# Antibody substitutions at the SRCR domain of TMPRSS13

The target was the scavenger receptor cysteine-rich (SRCR) domain of human transmembrane protease serine 13. The site was a patch of strands and loops, engaged by an antibody Fv. All structures and binding effects described here came from computation, not measurement.

Target sequence: IRYKEQRESCPKHAVRCDGVVDCKLKSDELGCVRFDWDKSLLKIYSGSSHQWLPICSSNWNDSYSEKTCQQLGFESAHRTTEVAHRDFANSFSILRYNSTIQESLHRSECPSQRYISLQCSHCGLRAMTGR

Starting Fv: VH: QVQLQQSGPRLVRPSQTLSLTCAISGDSISNRLGLWSWIRQSPSRGLEWLGRTYYQSKWSNDYAVSVKSRITVNPDTSRNQFTLQLNSVTPEDTALYYCARKNTQSYYFDIWGQGTLVTVSS VL: QSALTQPASVSGSPGQSITISCTGTSSDVGNYDFISWYQQHPDKAPKVLLYEYNKRASGVSSRFSGSKSGNTASLTISGLQAEDQADYHCSSLLRGNQWVFGGGTKLTVL

H: and L: mark the antibody's heavy and light chains, and residues without a prefix belong to the target. Numbering is sequential along each chain.

Initially, Glu109 formed salt bridges with H:Arg52 and H:Lys102, while Pro111 lay against H:Leu35, H:Tyr54 and L:Asn97. Each mutant was built from and compared with the incumbent, the best design so far. Substitutions came in pairs, so their individual effects could only be inferred.

## H:asparagine 103 to leucine, H:serine 106 to glutamine

Neither original CDR-H3 residue touched the target consistently. The mutant ranked higher and became the incumbent. The new side chains made no lasting contact either, although H:Arg32 now met Asn59. An effect on loop shape was possible, but the contacts offered no clear explanation.

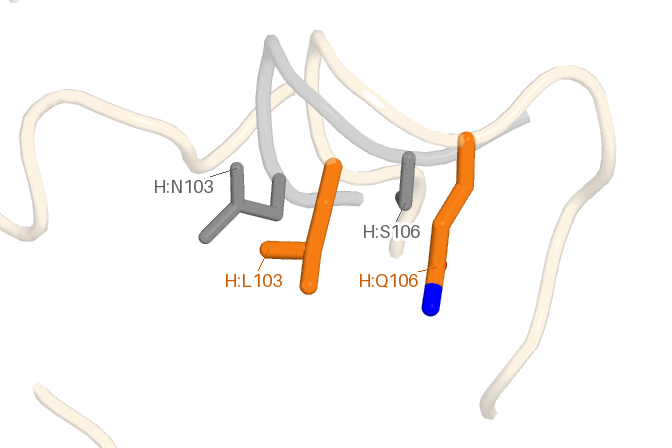
H:asparagine 103 to leucine and H:serine 106 to glutamine, old side chains gray and new orange, with no target residue (otherwise blue) near enough to draw. In every panel, a dashed line is a polar contact in that particular model; the text counts only contacts that most of the models share.

## H:threonine 104 to isoleucine, H:tyrosine 107 to glycine

H:Thr104 hydrogen-bonded through its backbone to Ser108 and Glu109, while H:Tyr107 lay against Arg107 and Ser108. Predicted affinity hardly moved, and the incumbent stayed. Isoleucine kept the backbone bonds and added packing with Glu109 and Pro111, perhaps offsetting the contacts glycine gave up.

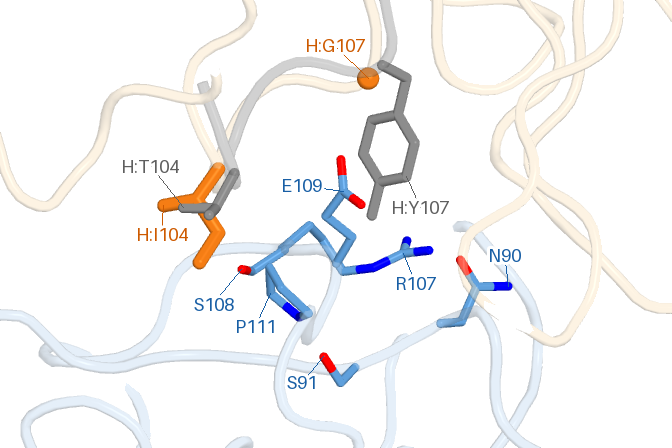
H:threonine 104 to isoleucine and H:tyrosine 107 to glycine, near Arg107, Glu109 and Pro111.

## H:glutamine 56 to glutamate, H:threonine 104 to tyrosine

H:Gln56, in CDR-H2, hydrogen-bonded to Ser58 and touched Pro111; H:Thr104 held Ser108 and Glu109. This pair was computed to be unfavorable. Both new residues bonded to Ser58, but the backbone bonds at H:104 vanished, suggesting that the bulky ring had displaced the loop.

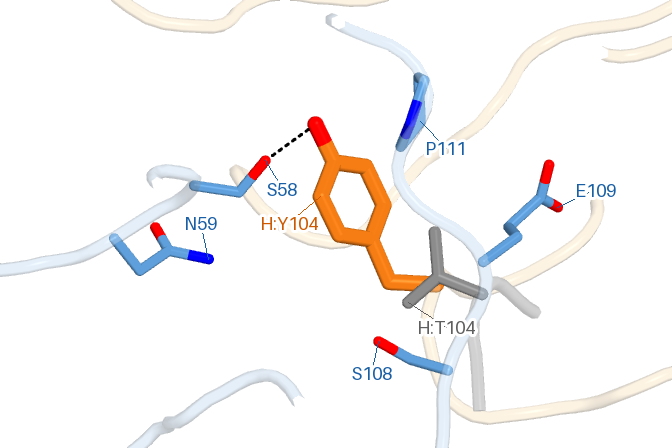
H:threonine 104 to tyrosine, near Ser58, Glu109 and Pro111.

## H:tyrosine 54 to glutamine, L:asparagine 97 to phenylalanine

H:Tyr54 rested on Pro111, whose backbone accepted a hydrogen bond from L:Asn97 in CDR-L3. Predicted affinity fell sharply. The antibody could not be placed reliably, plausibly because the proline had lost an aromatic neighbor and a polar partner together.

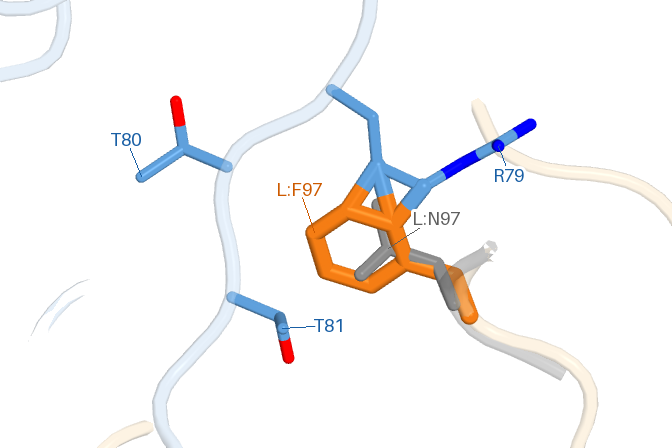
L:asparagine 97 to phenylalanine, with the old binder overlaid on the new pose near Arg79, Thr80 and Thr81.

## H:lysine 102 to arginine, L:glycine 96 to serine

H:Lys102, in CDR-H3, paired with Glu109, while L:Gly96 only grazed Gln113. The mutant was inferior by the score. Arginine kept the salt bridge and serine found no stable partner, but H:Gln105 lost Ser93 and His106. The larger cation or the loss of glycine's flexibility may have shifted the loops.

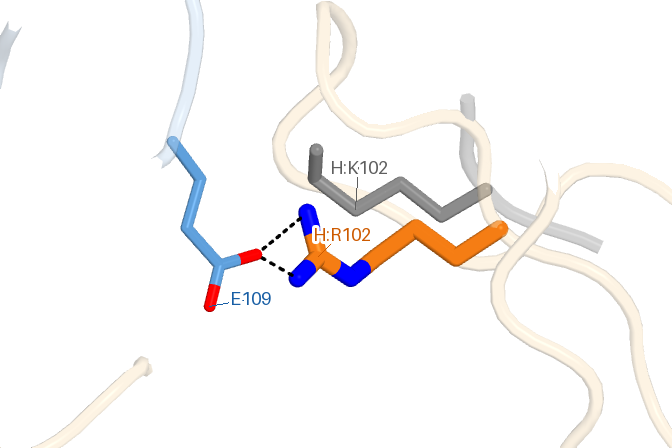
H:lysine 102 to arginine, beside Glu109.

## H:tyrosine 107 to asparagine, L:arginine 95 to tryptophan

The tyrosine covered Arg107 and Ser108, and the arginine brushed Arg86 and Asp87. The ranking was essentially unchanged, so neither substitution was kept. Asparagine made only faint contact, a loss that tryptophan's packing against Arg86 may have balanced.

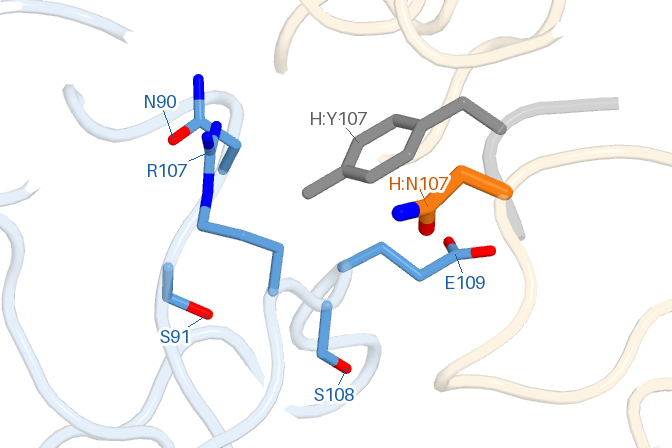
H:tyrosine 107 to asparagine, near Arg107, Ser108 and Glu109.

## L:glycine 96 to phenylalanine, L:asparagine 97 to isoleucine

Both original residues bordered Gln113, and the asparagine also bonded to Pro111. The modelled interface deteriorated. Phenylalanine reached Arg86, but isoleucine retained only Gln113, and the salt bridge from L:Asp33 to Arg107 broke. The added nonpolar surface apparently could not repay those polar losses.

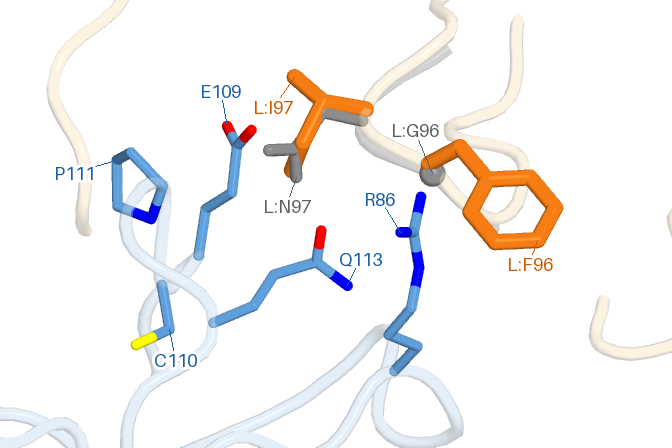
L:glycine 96 to phenylalanine and L:asparagine 97 to isoleucine, near Arg86, Pro111 and Gln113.

## H:glutamine 56 to threonine, H:threonine 104 to asparagine

H:Gln56 contacted Ser58 and Pro111, and H:Thr104 bonded to Ser108 and Glu109. The mutant ranked about level with the incumbent, which remained. The shorter H:Thr56 lost touch with the target, while H:Asn104 kept the backbone pairing with Glu109 and reinforced it through its side chain, possibly compensating.

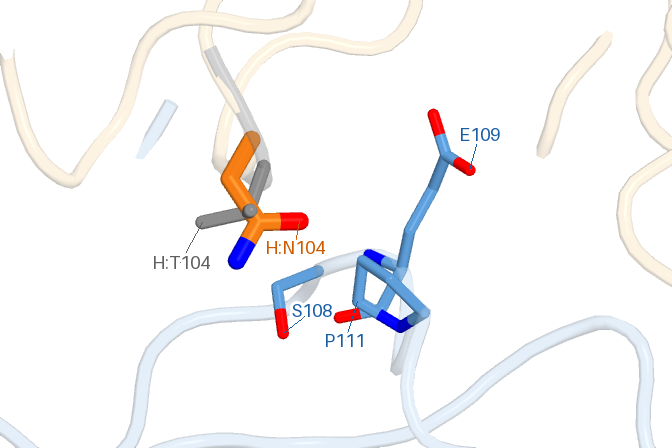
H:threonine 104 to asparagine, near Ser108, Glu109 and Pro111.

## L:leucine 93 to alanine, L:asparagine 97 to phenylalanine

L:Leu93 flanked Glu109, and L:Asn97 engaged Pro111 and Gln113. Predicted affinity fell. Alanine no longer reached the target, and phenylalanine settled against Glu109 and Cys110. Its ring could not hydrogen-bond to Pro111, which probably contributed to the decline.

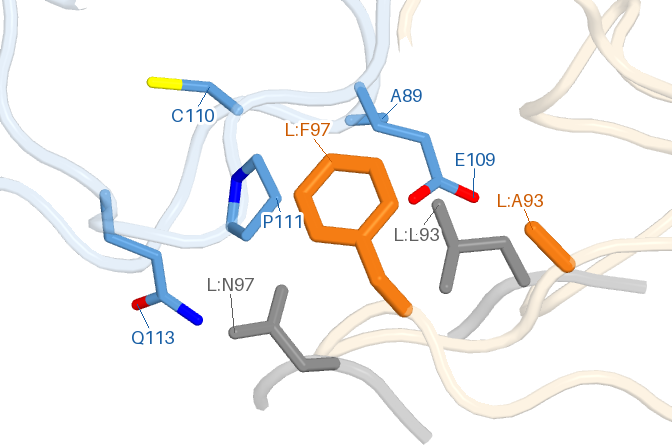
L:leucine 93 to alanine and L:asparagine 97 to phenylalanine, near Glu109, Cys110 and Pro111.

## H:glutamine 105 to histidine, L:asparagine 97 to leucine

H:Gln105 bonded to Ser93 and touched Leu95 and His106, while L:Asn97 bonded to Pro111. This mutant ranked lower. Histidine kept only His106, and leucine preserved the packing with Pro111 and Gln113 without the hydrogen bond. Similar size seemed a poor replacement for the amides' chemistry.

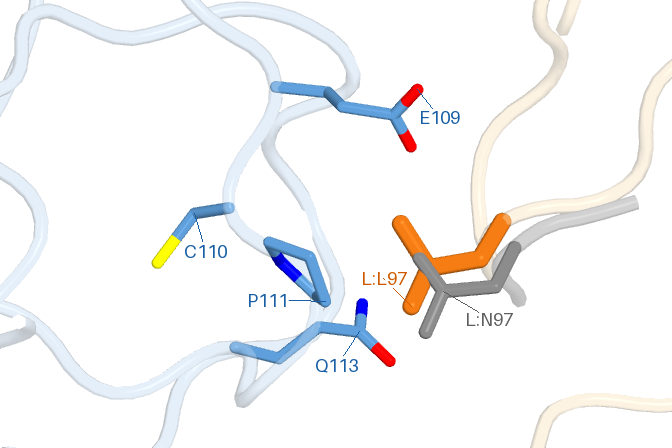
L:asparagine 97 to leucine, near Pro111 and Gln113.

## H:arginine 52 to asparagine, H:lysine 102 to arginine

Both original residues formed salt bridges with Glu109. The change was computed to be strongly unfavorable, and no dependable binding geometry emerged. Arginine at H:102 had earlier preserved its bridge, so suspicion fell mainly on the charge removed from H:52.

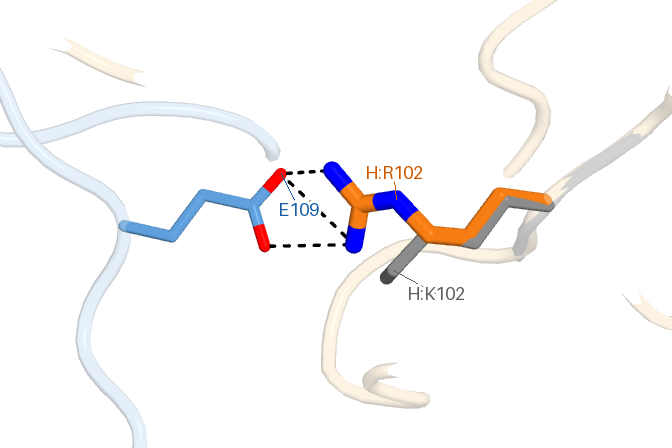
H:lysine 102 to arginine beside Glu109, with the old binder overlaid on the new pose.

## H:tyrosine 54 to methionine, H:glutamine 56 to tyrosine

These CDR-H2 residues both touched Pro111, and the glutamine also bonded to Ser58. The mutant was far inferior by the score. Its placement was too uncertain to interpret, but proline stacks well against aromatic rings, and a ring at H:56 may have been unable to replace the one at H:54.

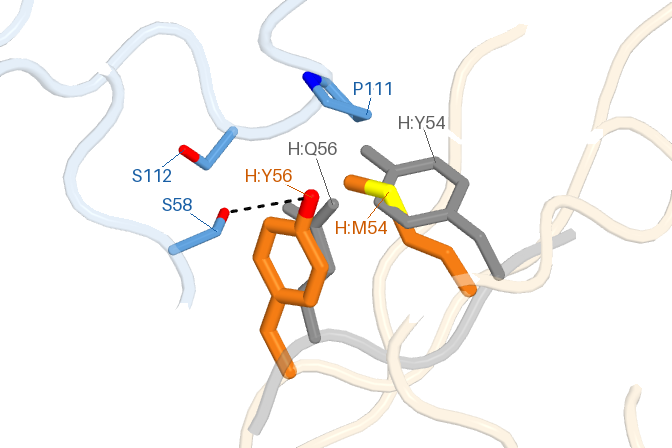
H:tyrosine 54 to methionine and H:glutamine 56 to tyrosine, near Ser58, Pro111 and Ser112.

## H:arginine 32 to serine, L:phenylalanine 34 to leucine

H:Arg32, in CDR-H1, hydrogen-bonded to Asn59; L:Phe34, in CDR-L1, rested on Ala89 and Asn90. Predicted affinity rose, and both substitutions were carried forward. Serine let go of Asn59, leucine retained the ring's partners, and H:Tyr107 gained packing and a hydrogen bond with Glu109. The smaller side chains may have allowed a closer fit, though similar H:Tyr107 contacts had appeared in lower-ranked mutants.

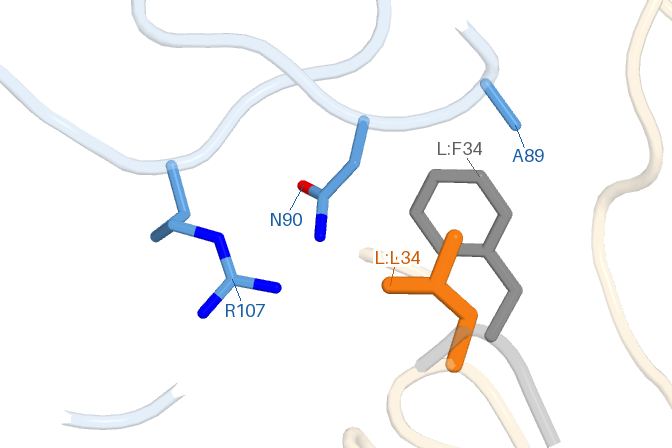
L:phenylalanine 34 to leucine, near Ala89, Asn90 and Arg107.

## H:tyrosine 107 to histidine, L:aspartate 33 to threonine

H:Tyr107 now spanned Arg107 through Glu109 and bonded to Asn90, while L:Asp33 touched Ser49. The pair was computed to be roughly neutral and was not retained. Histidine kept only Arg107, but threonine held Ser49 and hydrogen-bonded to Arg107, perhaps making up the difference.

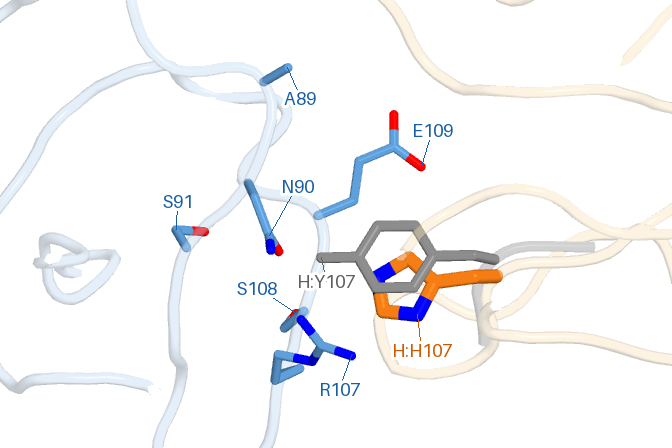
H:tyrosine 107 to histidine, near Asn90, Arg107 and Glu109.

## H:tyrosine 107 to phenylalanine, L:arginine 95 to lysine

The tyrosine hydrogen-bonded to Asn90 and the backbones of Ser108 and Glu109; the arginine skimmed Arg86, Asp87 and Ala89. The modelled interface improved slightly, giving a new incumbent. Phenylalanine packed against Asn90, Arg107 and Ser108 without those bonds, suggesting that the hydroxyl was dispensable. Lysine settled against Asp87, whose opposite charge may have suited it.

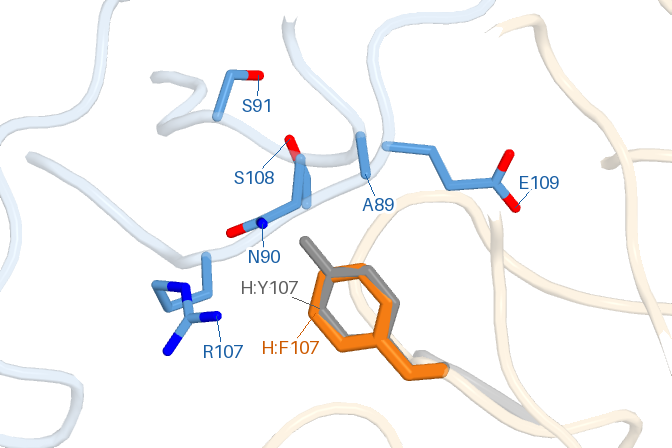
H:tyrosine 107 to phenylalanine, near Asn90, Arg107 and Ser108.

## H:leucine 35 to phenylalanine, H:arginine 52 to tryptophan

H:Leu35 touched Pro111, and H:Arg52 paired with Glu109. The mutant ranked far lower and yielded no trustworthy arrangement of the complex. The large rings probably crowded this target loop while depriving Glu109 of a countercharge.

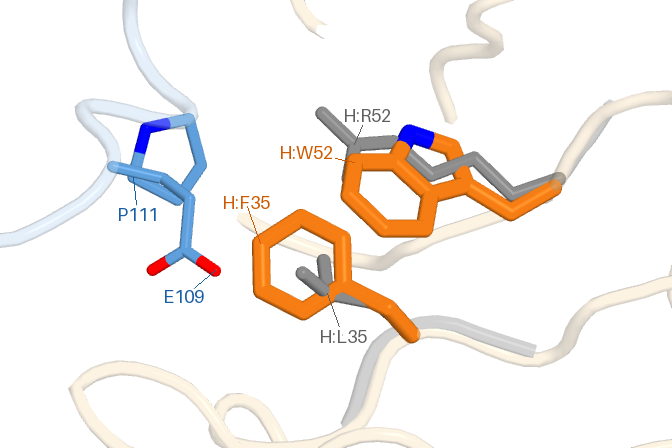
H:leucine 35 to phenylalanine and H:arginine 52 to tryptophan near Glu109 and Pro111, with the old binder overlaid on the new pose.

## H:lysine 102 to histidine, H:glutamine 105 to leucine

H:Lys102 formed a salt bridge with Glu109, and H:Gln105 leaned on Leu95. Predicted affinity held about steady, leaving the incumbent in place. Leucine made only glancing contacts, while histidine hydrogen-bonded to Glu109, which may have stood in for the salt bridge.

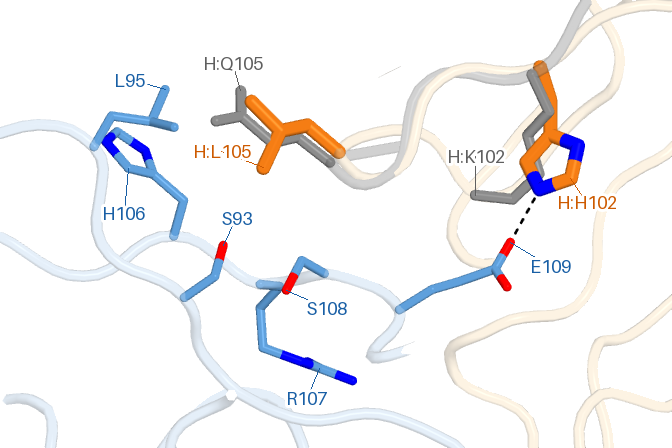
H:lysine 102 to histidine and H:glutamine 105 to leucine, near Leu95, His106 and Glu109.

## The substitutions carried forward

The best design combined H:asparagine 103 to leucine, H:serine 106 to glutamine, H:arginine 32 to serine, L:phenylalanine 34 to leucine, H:tyrosine 107 to phenylalanine and L:arginine 95 to lysine. It ranked far higher than the start, although its interface was predicted with only moderate confidence.

Final Fv: VH: QVQLQQSGPRLVRPSQTLSLTCAISGDSISNSLGLWSWIRQSPSRGLEWLGRTYYQSKWSNDYAVSVKSRITVNPDTSRNQFTLQLNSVTPEDTALYYCARKLTQQFYFDIWGQGTLVTVSS VL: QSALTQPASVSGSPGQSITISCTGTSSDVGNYDLISWYQQHPDKAPKVLLYEYNKRASGVSSRFSGSKSGNTASLTISGLQAEDQADYHCSSLLKGNQWVFGGGTKLTVL

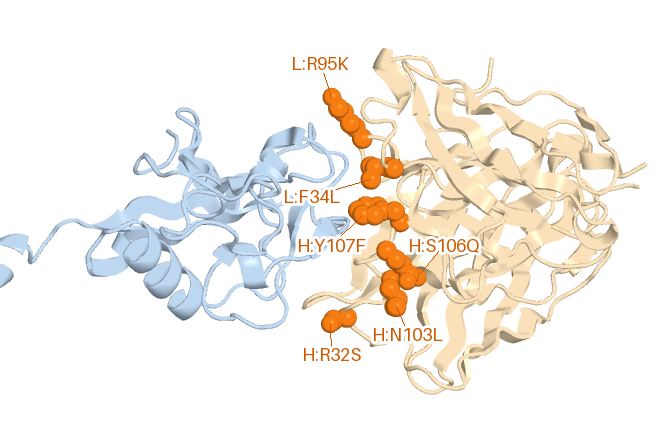
The final complex, target pale blue and antibody pale orange, with substituted side chains as orange spheres.

## What this target wanted from a binder

The predictions favored preserving the grip on the loop carrying Glu109 and Pro111. For Glu109, that meant a positive arginine at H:52 and a hydrogen-bond donor such as lysine or histidine at H:102, supported by L:Leu93, L:Trp99 and the backbone of H:104. For Pro111, it meant an aromatic tyrosine at H:54 and a small amide at L:97.

Around that core, the best model placed acidic L:Asp33 and L:Glu52 against Arg107, leucine at L:34 against Asn90, and lysine at L:95 against Asp87. H:107 tolerated varied side chains, and the gains came from pairs outside the core, including residues with no lasting target contact.

Within the limits of paired substitutions, the predictions argued against replacing H:Arg52 or H:Tyr54, making L:97 hydrophobic, or introducing arginine at H:102 or tyrosine at H:104.